# A minibinder against an archaeal PadR-domain protein

The target was the transcription regulator PadR N-terminal domain-containing protein from Candidatus Bathyarchaeota archaeon: MNSTSRGKYPRIGVPRGLLRHLSFQFLKEGPISGSEIADKIEEFADWRPSPGSIYPLLSHMQEKGLIKVHLDEDPNLKRFKITDAGREYVKEVLSHGDHLKSRNLNLRKMYWRIHMGMPGELYESLGALLDAVEENYMMHKGNDEASEGLKAALDSAVNEIREIDS

The starting binder had 86 residues: GELTDEEQWARELEKALALYDALEAELMSDGGEEQEAAYQARLEAAREAYRVGYEENPDPVPDIDDADDEQIEYVAGKLLFFFFGL

In silico complex, binder last:
Amino acid sequence: MNSTSRGKYPRIGVPRGLLRHLSFQFLKEGPISGSEIADKIEEFADWRPSPGSIYPLLSHMQEKGLIKVHLDEDPNLKRFKITDAGREYVKEVLSHGDHLKSRNLNLRKMYWRIHMGMPGELYESLGALLDAVEENYMMHKGNDEASEGLKAALDSAVNEIREIDS
Amino acid sequence: GELTDEEQWARELEKALALYDALEAELMSDGGEEQEAAYQARLEAAREAYRVGYEENPDPVPDIDDADDEQIEYVAGKLLFFFFGL
Repeated sequence: MNSTSRGKYPRIGVPRGLLRHLSFQFLKEGPISGSEIADKIEEFADWRPSPGSIYPLLSHMQEKGLIKVHLDEDPNLKRFKITDAGREYVKEVLSHGDHLKSRNLNLRKMYWRIHMGMPGELYESLGALLDAVEENYMMHKGNDEASEGLKAALDSAVNEIREIDS
Repeated sequence: GELTDEEQWARELEKALALYDALEAELMSDGGEEQEAAYQARLEAAREAYRVGYEENPDPVPDIDDADDEQIEYVAGKLLFFFFGL
């Protein structure tokens, strides 16, 4: 029998600051409601933010002029959109993305090294692949032909890898 | 005083980054007393990560004084997952 589950290993929601950060990231993508933000967060977490958590955050952002109500076809679904002030705020406050991105890749390398025992030269090559994919996507964001080319390259690499020593 | 939204975000990020850096240092240690010291430093970073404010968790989260090291590492590991996808 494994150790007692719920009492020792509680389900954890996202921290409030991170919840606010993620909410801004989704608002940058387009008009979105509190319930839709909760849906997106639930995809990643063991937990769905309650209305008591998400709506006060949205209300506070609105009071600061960072978001505003978006008139929508569904009057029962209150969506918000980010304002120009909100975009500038996110750019200034959340500009630490490079710190997270760099560490995110290093954490993946550590996972490969620790849990899979991947040799150094191999995990460095895999990390370089991920860097190249990200750089190409960002350079050509919104270009459907470039996205198809990137996908084709990745699919080709997957096929080649799967045939090694077959 | 009470932390602003910006200060709360910065503290959460700071704790996640410190935990990551401590884990990396532990993995790079040479073993013996050095590895034990690095493990203790990572556990300290995990305790600091445990202290980030969590609201409306689905399950009760023990007060840090009632949590054992395994529980502290479990909760801190969720922070790494949330921030870094680990």

The site comprised the target's N-terminal loop, the helix beginning at Arg16, a patch around Phe44, and a helical face from His96 to His115. Binder helix 1 lay against target Gly17 and Leu18 and ran along that face, while helices 2 and 3 and the loop between them met the target's loop. All structures and effects described here came from computation, and none was measured experimentally.

## Helix 1 and the patch at target Phe44

The mutant carrying E12K and L23F was a far poorer predicted binder than the start. Binder Glu12 had hydrogen-bonded to the backbone of target Gly17 and Leu18, in the first turn of a helix, where free amides suit a carboxylate. Lysine cannot accept such bonds and was the likelier cause, since binder Leu23 had no stable contact, but no reliable pose emerged to check this.

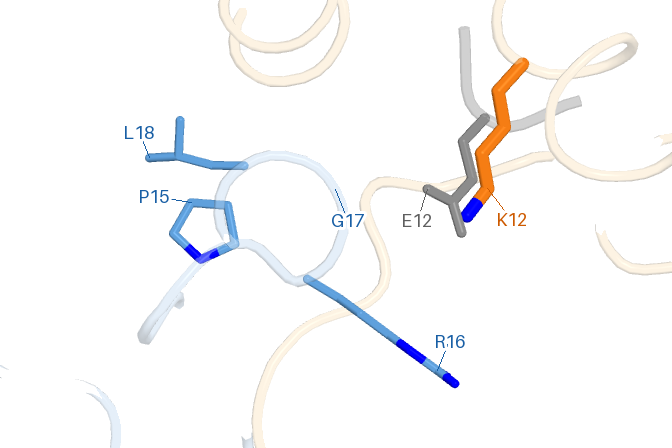
E12K near target Pro15 to Leu18, with the old side chain gray, the new one orange and the target's residues blue. Each close-up shows one of several predicted models, with close polar atoms joined by dashes; the discussion ignores those that don't recur across predictions.

L17E with F81Y was predicted to improve binding. Binder residue 17 traded packing against target Arg103 for a hydrogen bond to His99. Binder Phe81 had only grazed target Phe44, whereas tyrosine packed against it and hydrogen-bonded to its backbone. Either bond may have helped, although the pose also shifted. This mutant became the parent sequence.

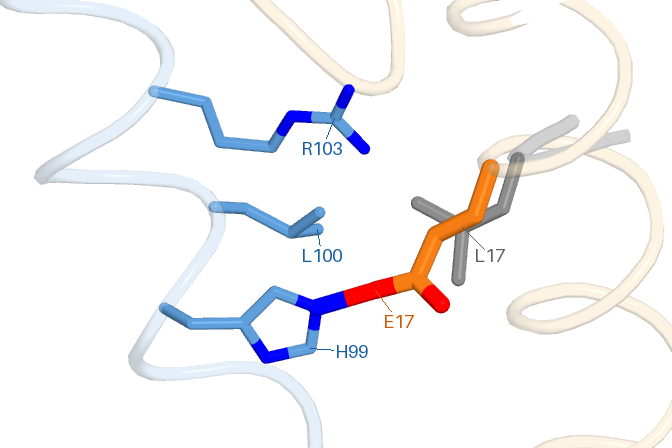
L17E beside target His99, Leu100 and Arg103.

Y20Q and P58T left predicted affinity about the same. Binder Tyr20 had rested on target Arg103; glutamine hydrogen-bonded to Arg103 and Asn104 and reached Leu107, while binder Thr58 made less contact with target Ser53 than proline had. The new bonds may only have repaid the cost of displacing water. Neither mutation was kept.

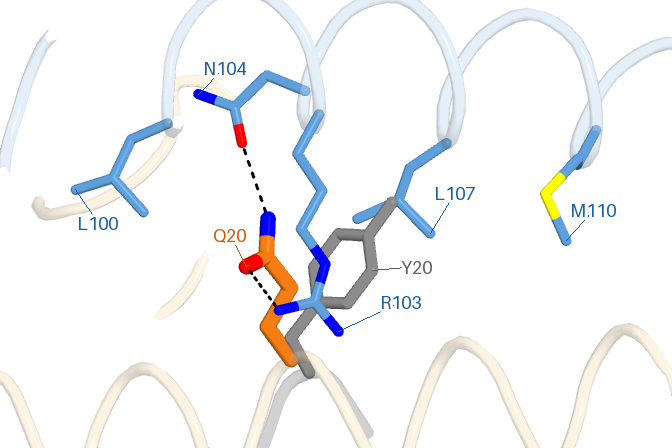
Y20Q with target Arg103, Asn104 and Leu107.

## The binder's loop and the helices around it

With P58E and Y74D, the design ranked far lower than the parent sequence and could not be placed reliably. Binder Pro58 had touched target Ser53, and binder Tyr74 had lain against target Ser5 and Tyr9. Two carboxylates probably replaced that packing poorly in an already acidic stretch of the binder.

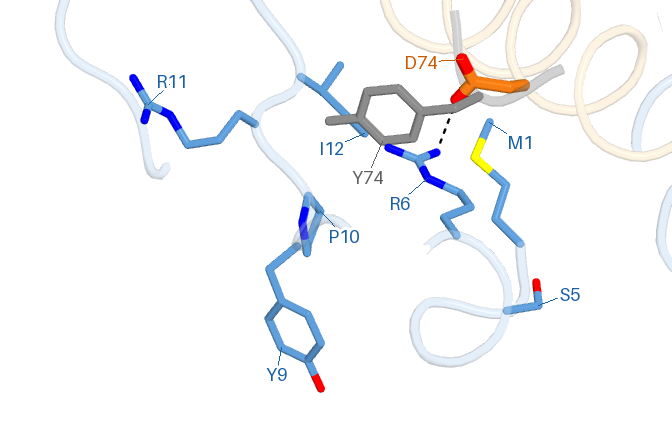
Y74D near target Ser5, Tyr9 and Pro10.

The pair L27Y and L79F was predicted to weaken binding greatly. Binder Leu27 had brushed target Met110 and Ile114, and binder Leu79 had sat against target Pro15. Either ring may have been too bulky for a leucine's place, though the modelled complex was too uncertain to show it.

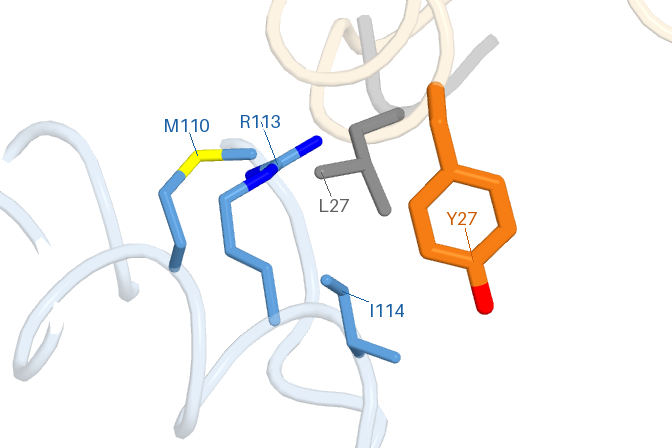
L27Y laid onto the earlier design's pose, by target Met110, Arg113 and Ile114.

Predicted affinity was much lower with W9H and Y54W. Binder Trp9 had covered target Gly17, Leu18 and His21, and binder Tyr54 had fitted along target Gly13 to Pro15, hydrogen-bonding to the Gly13 backbone. No trustworthy pose resulted, perhaps because histidine offers less surface and tryptophan lacks the tyrosine hydroxyl.

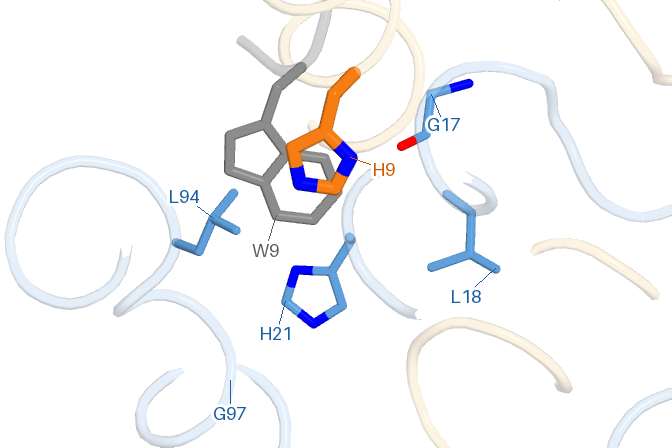
W9H facing target Gly17, Leu18 and His21.

D59G with F82Y ranked about level with the parent sequence and was not carried forward. Glycine gave up the hydrogen bonds from binder Asp59 to target Ser50 and Ser53. Binder Tyr82 kept most of the phenylalanine's packing and bonded to the backbone of target Ile12. Gain and loss may have cancelled, or both may have mattered little.

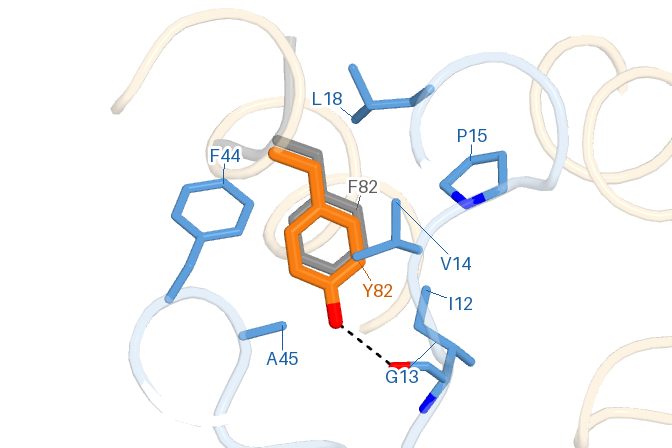
F82Y among target Ile12, Gly13, Val14, Phe44 and Ala45.

## Around target Gly17 and Leu18

W9Y and Y20L gave a better predicted binder, which became the parent sequence. Binder Tyr9 covered the same target residues as tryptophan, and binder Leu20 added target Leu107 to the contact with Arg103. A good aliphatic fit there could explain the gain, which came despite lost hydrogen bonds to target Tyr89 and His99, but neither mutation was tested alone.

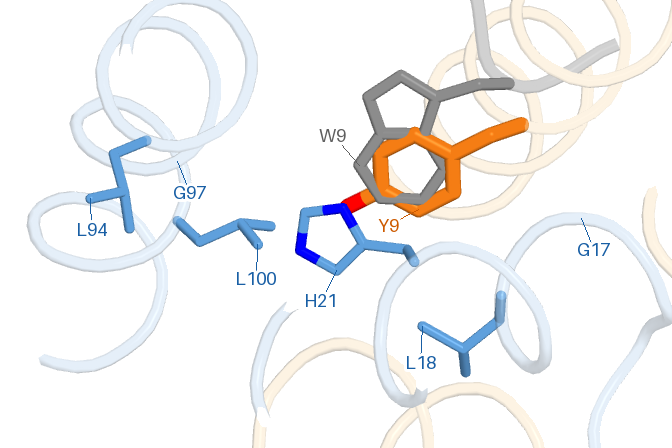
W9Y against target Gly17, Leu18 and His21.

Together, E12A and L80F were predicted to impair binding severely. Binder Ala12 touched target Leu18 but made neither of the glutamate's hydrogen bonds. Binder Phe80 gained a contact with target Asn104, yet the pose shifted and binder Tyr81 lost its bond to target Phe44. The missing carboxylate was again a plausible cause.

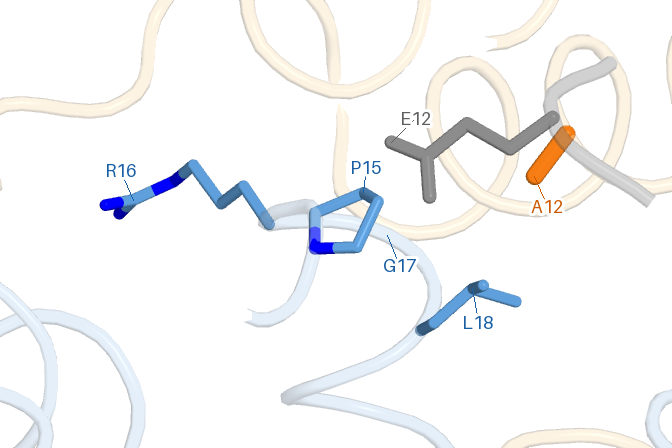
E12A beside target Pro15, Gly17 and Leu18.

Y9W combined with P62Y was predicted to strengthen binding. The restored binder Trp9 kept the same partners. Binder Tyr62 preserved the proline's packing against target Pro10 and Ile12 and added a hydrogen bond to the Pro10 backbone, which may have helped secure the target's loop. The bonds to target Tyr89 and His99 also returned, and both mutations passed into the parent sequence.

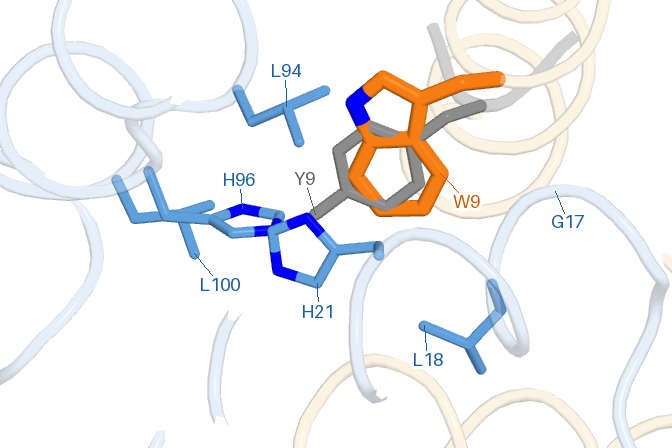
Y9W with target Gly17, Leu18 and His21.

The mutant with E12N and L27Y ranked much lower and had no dependable pose. Asparagine, shorter and neutral, probably could not hold the backbone of target Gly17 and Leu18 as glutamate had. Binder Leu27 had by now settled against target Met110 and Arg113, so a tyrosine there may also have interfered.

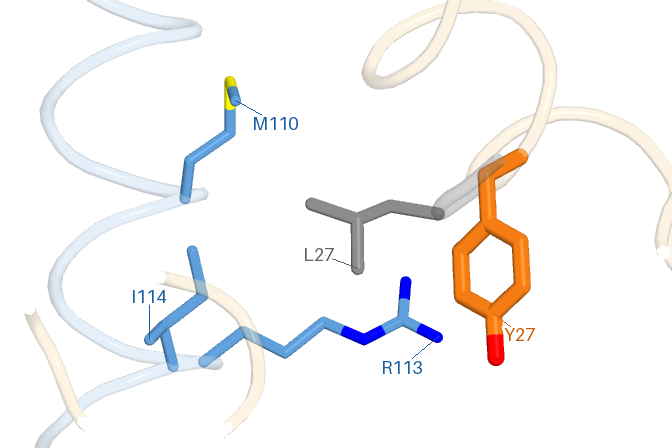
L27Y superimposed on the earlier design's pose, near target Met110, Arg113 and Ile114.

E12H and L79Y made a far poorer predicted binder. Binder His12 still lay against target Pro15 and Gly17 but lost the backbone hydrogen bonds, suggesting that packing alone was insufficient there. However, binder residue 79 also exchanged target Ile12 for Leu18 and the whole pose moved, so the tyrosine may have shared the blame.

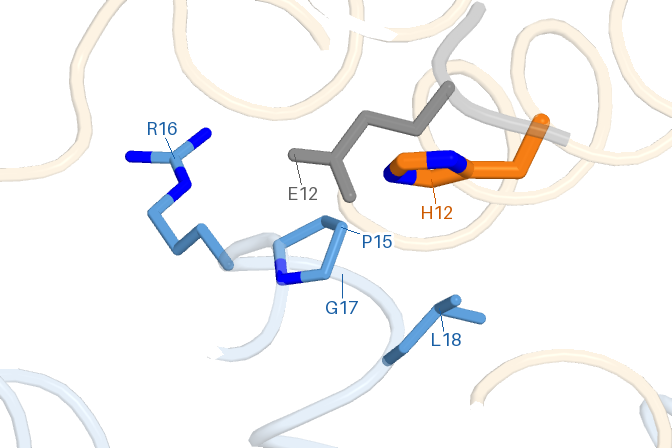
E12H next to target Pro15, Gly17 and Leu18.

## The binder's aromatic contacts and the acidic side of helix 1

For Y81H with F82E, predicted affinity was far lower, and no convincing complex formed in the model. Binder Phe82 had nestled among target Ile12, Gly13, Val14, Phe44 and Ala45, a nonpolar setting likely to penalize a charge. The shorter binder His81 may also have failed to reach the backbone of target Phe44.

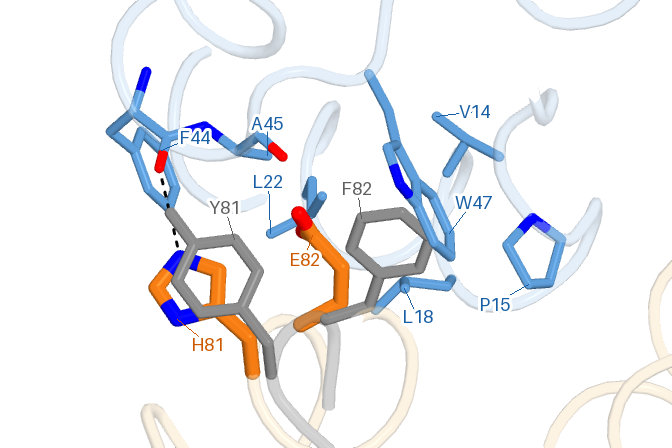
F82E and Y81H near target Val14, Phe44 and Ala45.

E12D plus L13D was predicted to weaken binding sharply, leaving the binder's position unresolved. Binder Asp12 kept the charge but, one methylene shorter, may have fallen short of the target's backbone amides. Binder Leu13 had only skimmed target His96, although aspartate there could have destabilized the binder's own helix.

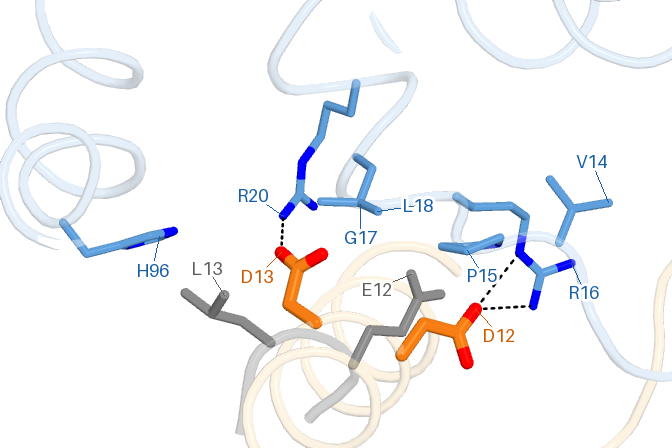
E12D and L13D with target Gly17, Leu18 and His96.

W9Y paired with E24Y ranked far lower than the parent sequence and gave no credible pose. Binder Glu24 had formed a salt bridge with target Arg103 and leaned on Met110. Because Tyr9 had been tolerated earlier in the binder, suspicion fell mainly on replacing that acid with a bulky, neutral ring, though the background had changed.

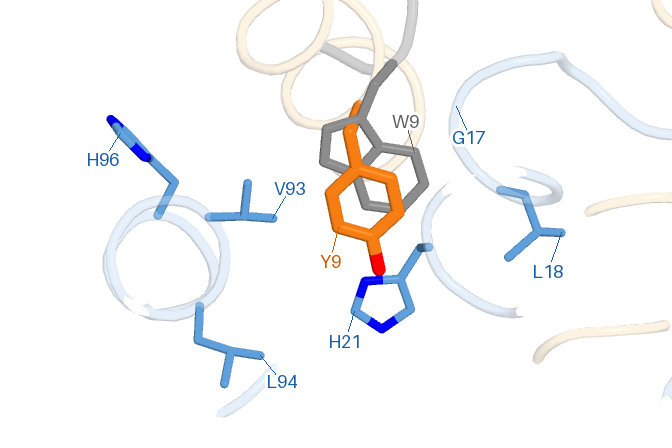
W9Y beside target Gly17, Leu18 and His21.

A much poorer predicted binder resulted from E17Y and Y81V. Binder Glu17 had hydrogen-bonded to target His99, and binder Tyr81 to the backbone of target Phe44. Valine has neither the reach nor the hydroxyl for the latter bond, and tyrosine may have disrupted the former, but the new contacts could not be read reliably.

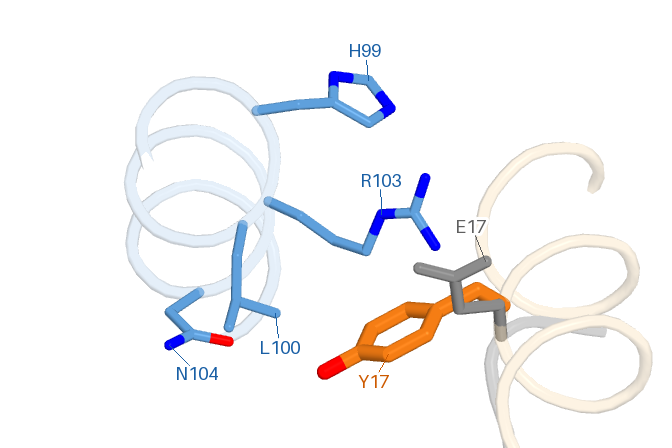
E17Y by target His99, Leu100 and Arg103.

Y62M and Y81N were predicted to impair binding greatly, with no well-defined pose. Each binder tyrosine had combined packing with a backbone hydrogen bond, to target Pro10 and Phe44 respectively. Methionine's side chain cannot donate such a bond, and asparagine was probably too short to do so.

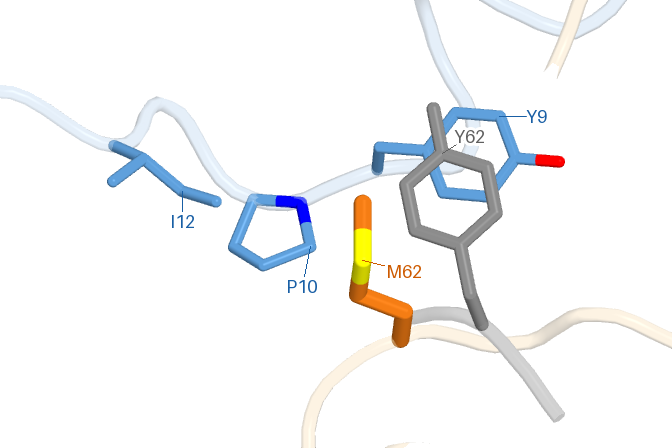
Y62M alongside target Tyr9, Pro10 and Ile12.

With E17H and Y74T, predicted affinity was far lower and the binder's placement uncertain. Histidine may have been a poorer partner than glutamate for target His99, while threonine offered little surface to target Tyr9 and is less suited to a helix. Their separate effects remained unknown.

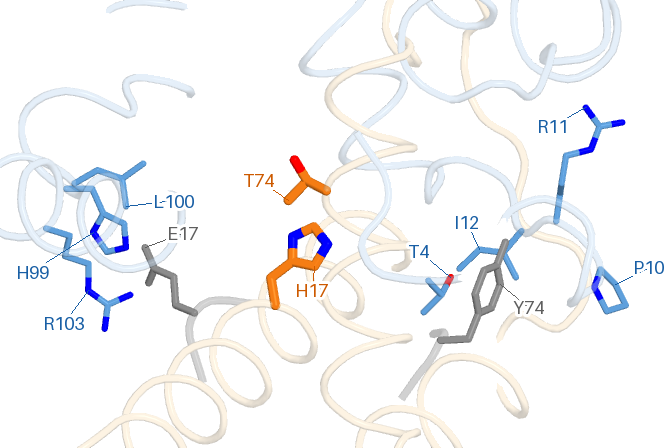
Y74T and E17H laid onto the earlier design's pose, with target Pro10, Ile12, His99 and Arg103.

## The whole interface

The best design came from the mutant with Y9W and P62Y. It differed from the start by L17E, Y20L, P62Y and F81Y, ranked far higher, and had a confidently predicted interface.

Its sequence was: GELTDEEQWARELEKAEALLDALEAELMSDGGEEQEAAYQARLEAAREAYRVGYEENPDPVYDIDDADDEQIEYVAGKLLYFFFGL

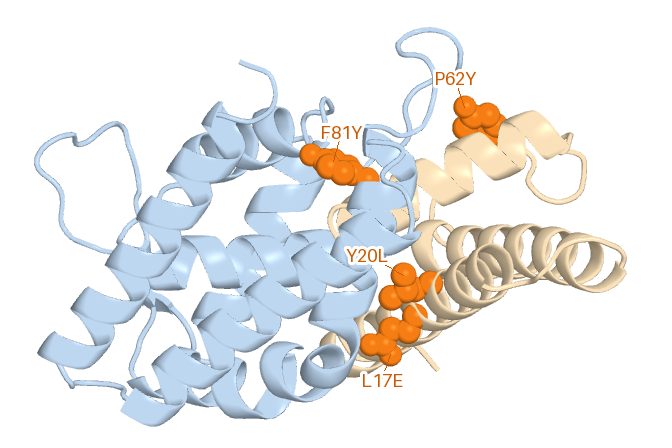
The final complex, with the target pale blue, the binder pale orange and the side chains that differ from the start as orange spheres.

The predictions favored a binder that paired nonpolar packing with hydrogen bonds to the target's backbone. Binder Glu12 held target Gly17 and Leu18, and binder Tyr54, Tyr62 and Tyr81 bonded to target Gly13, Pro10 and Phe44, respectively. Around these, the higher-ranked binders had tryptophan or tyrosine at position 9, tyrosine at 74 and phenylalanine at 82, where tyrosine also seemed tolerated. Along the target's helical face, the favored combination was binder Leu20 against target Leu107, with binder Glu17 and Glu24 meeting target His99 and Arg103.

Since mutations came in pairs, each single-position preference remained an inference. The predictions argued against replacing binder Glu12, even with aspartate, putting rings in place of Leu27 or Leu79, shortening Tyr74 or Tyr81, or placing a charge at position 82.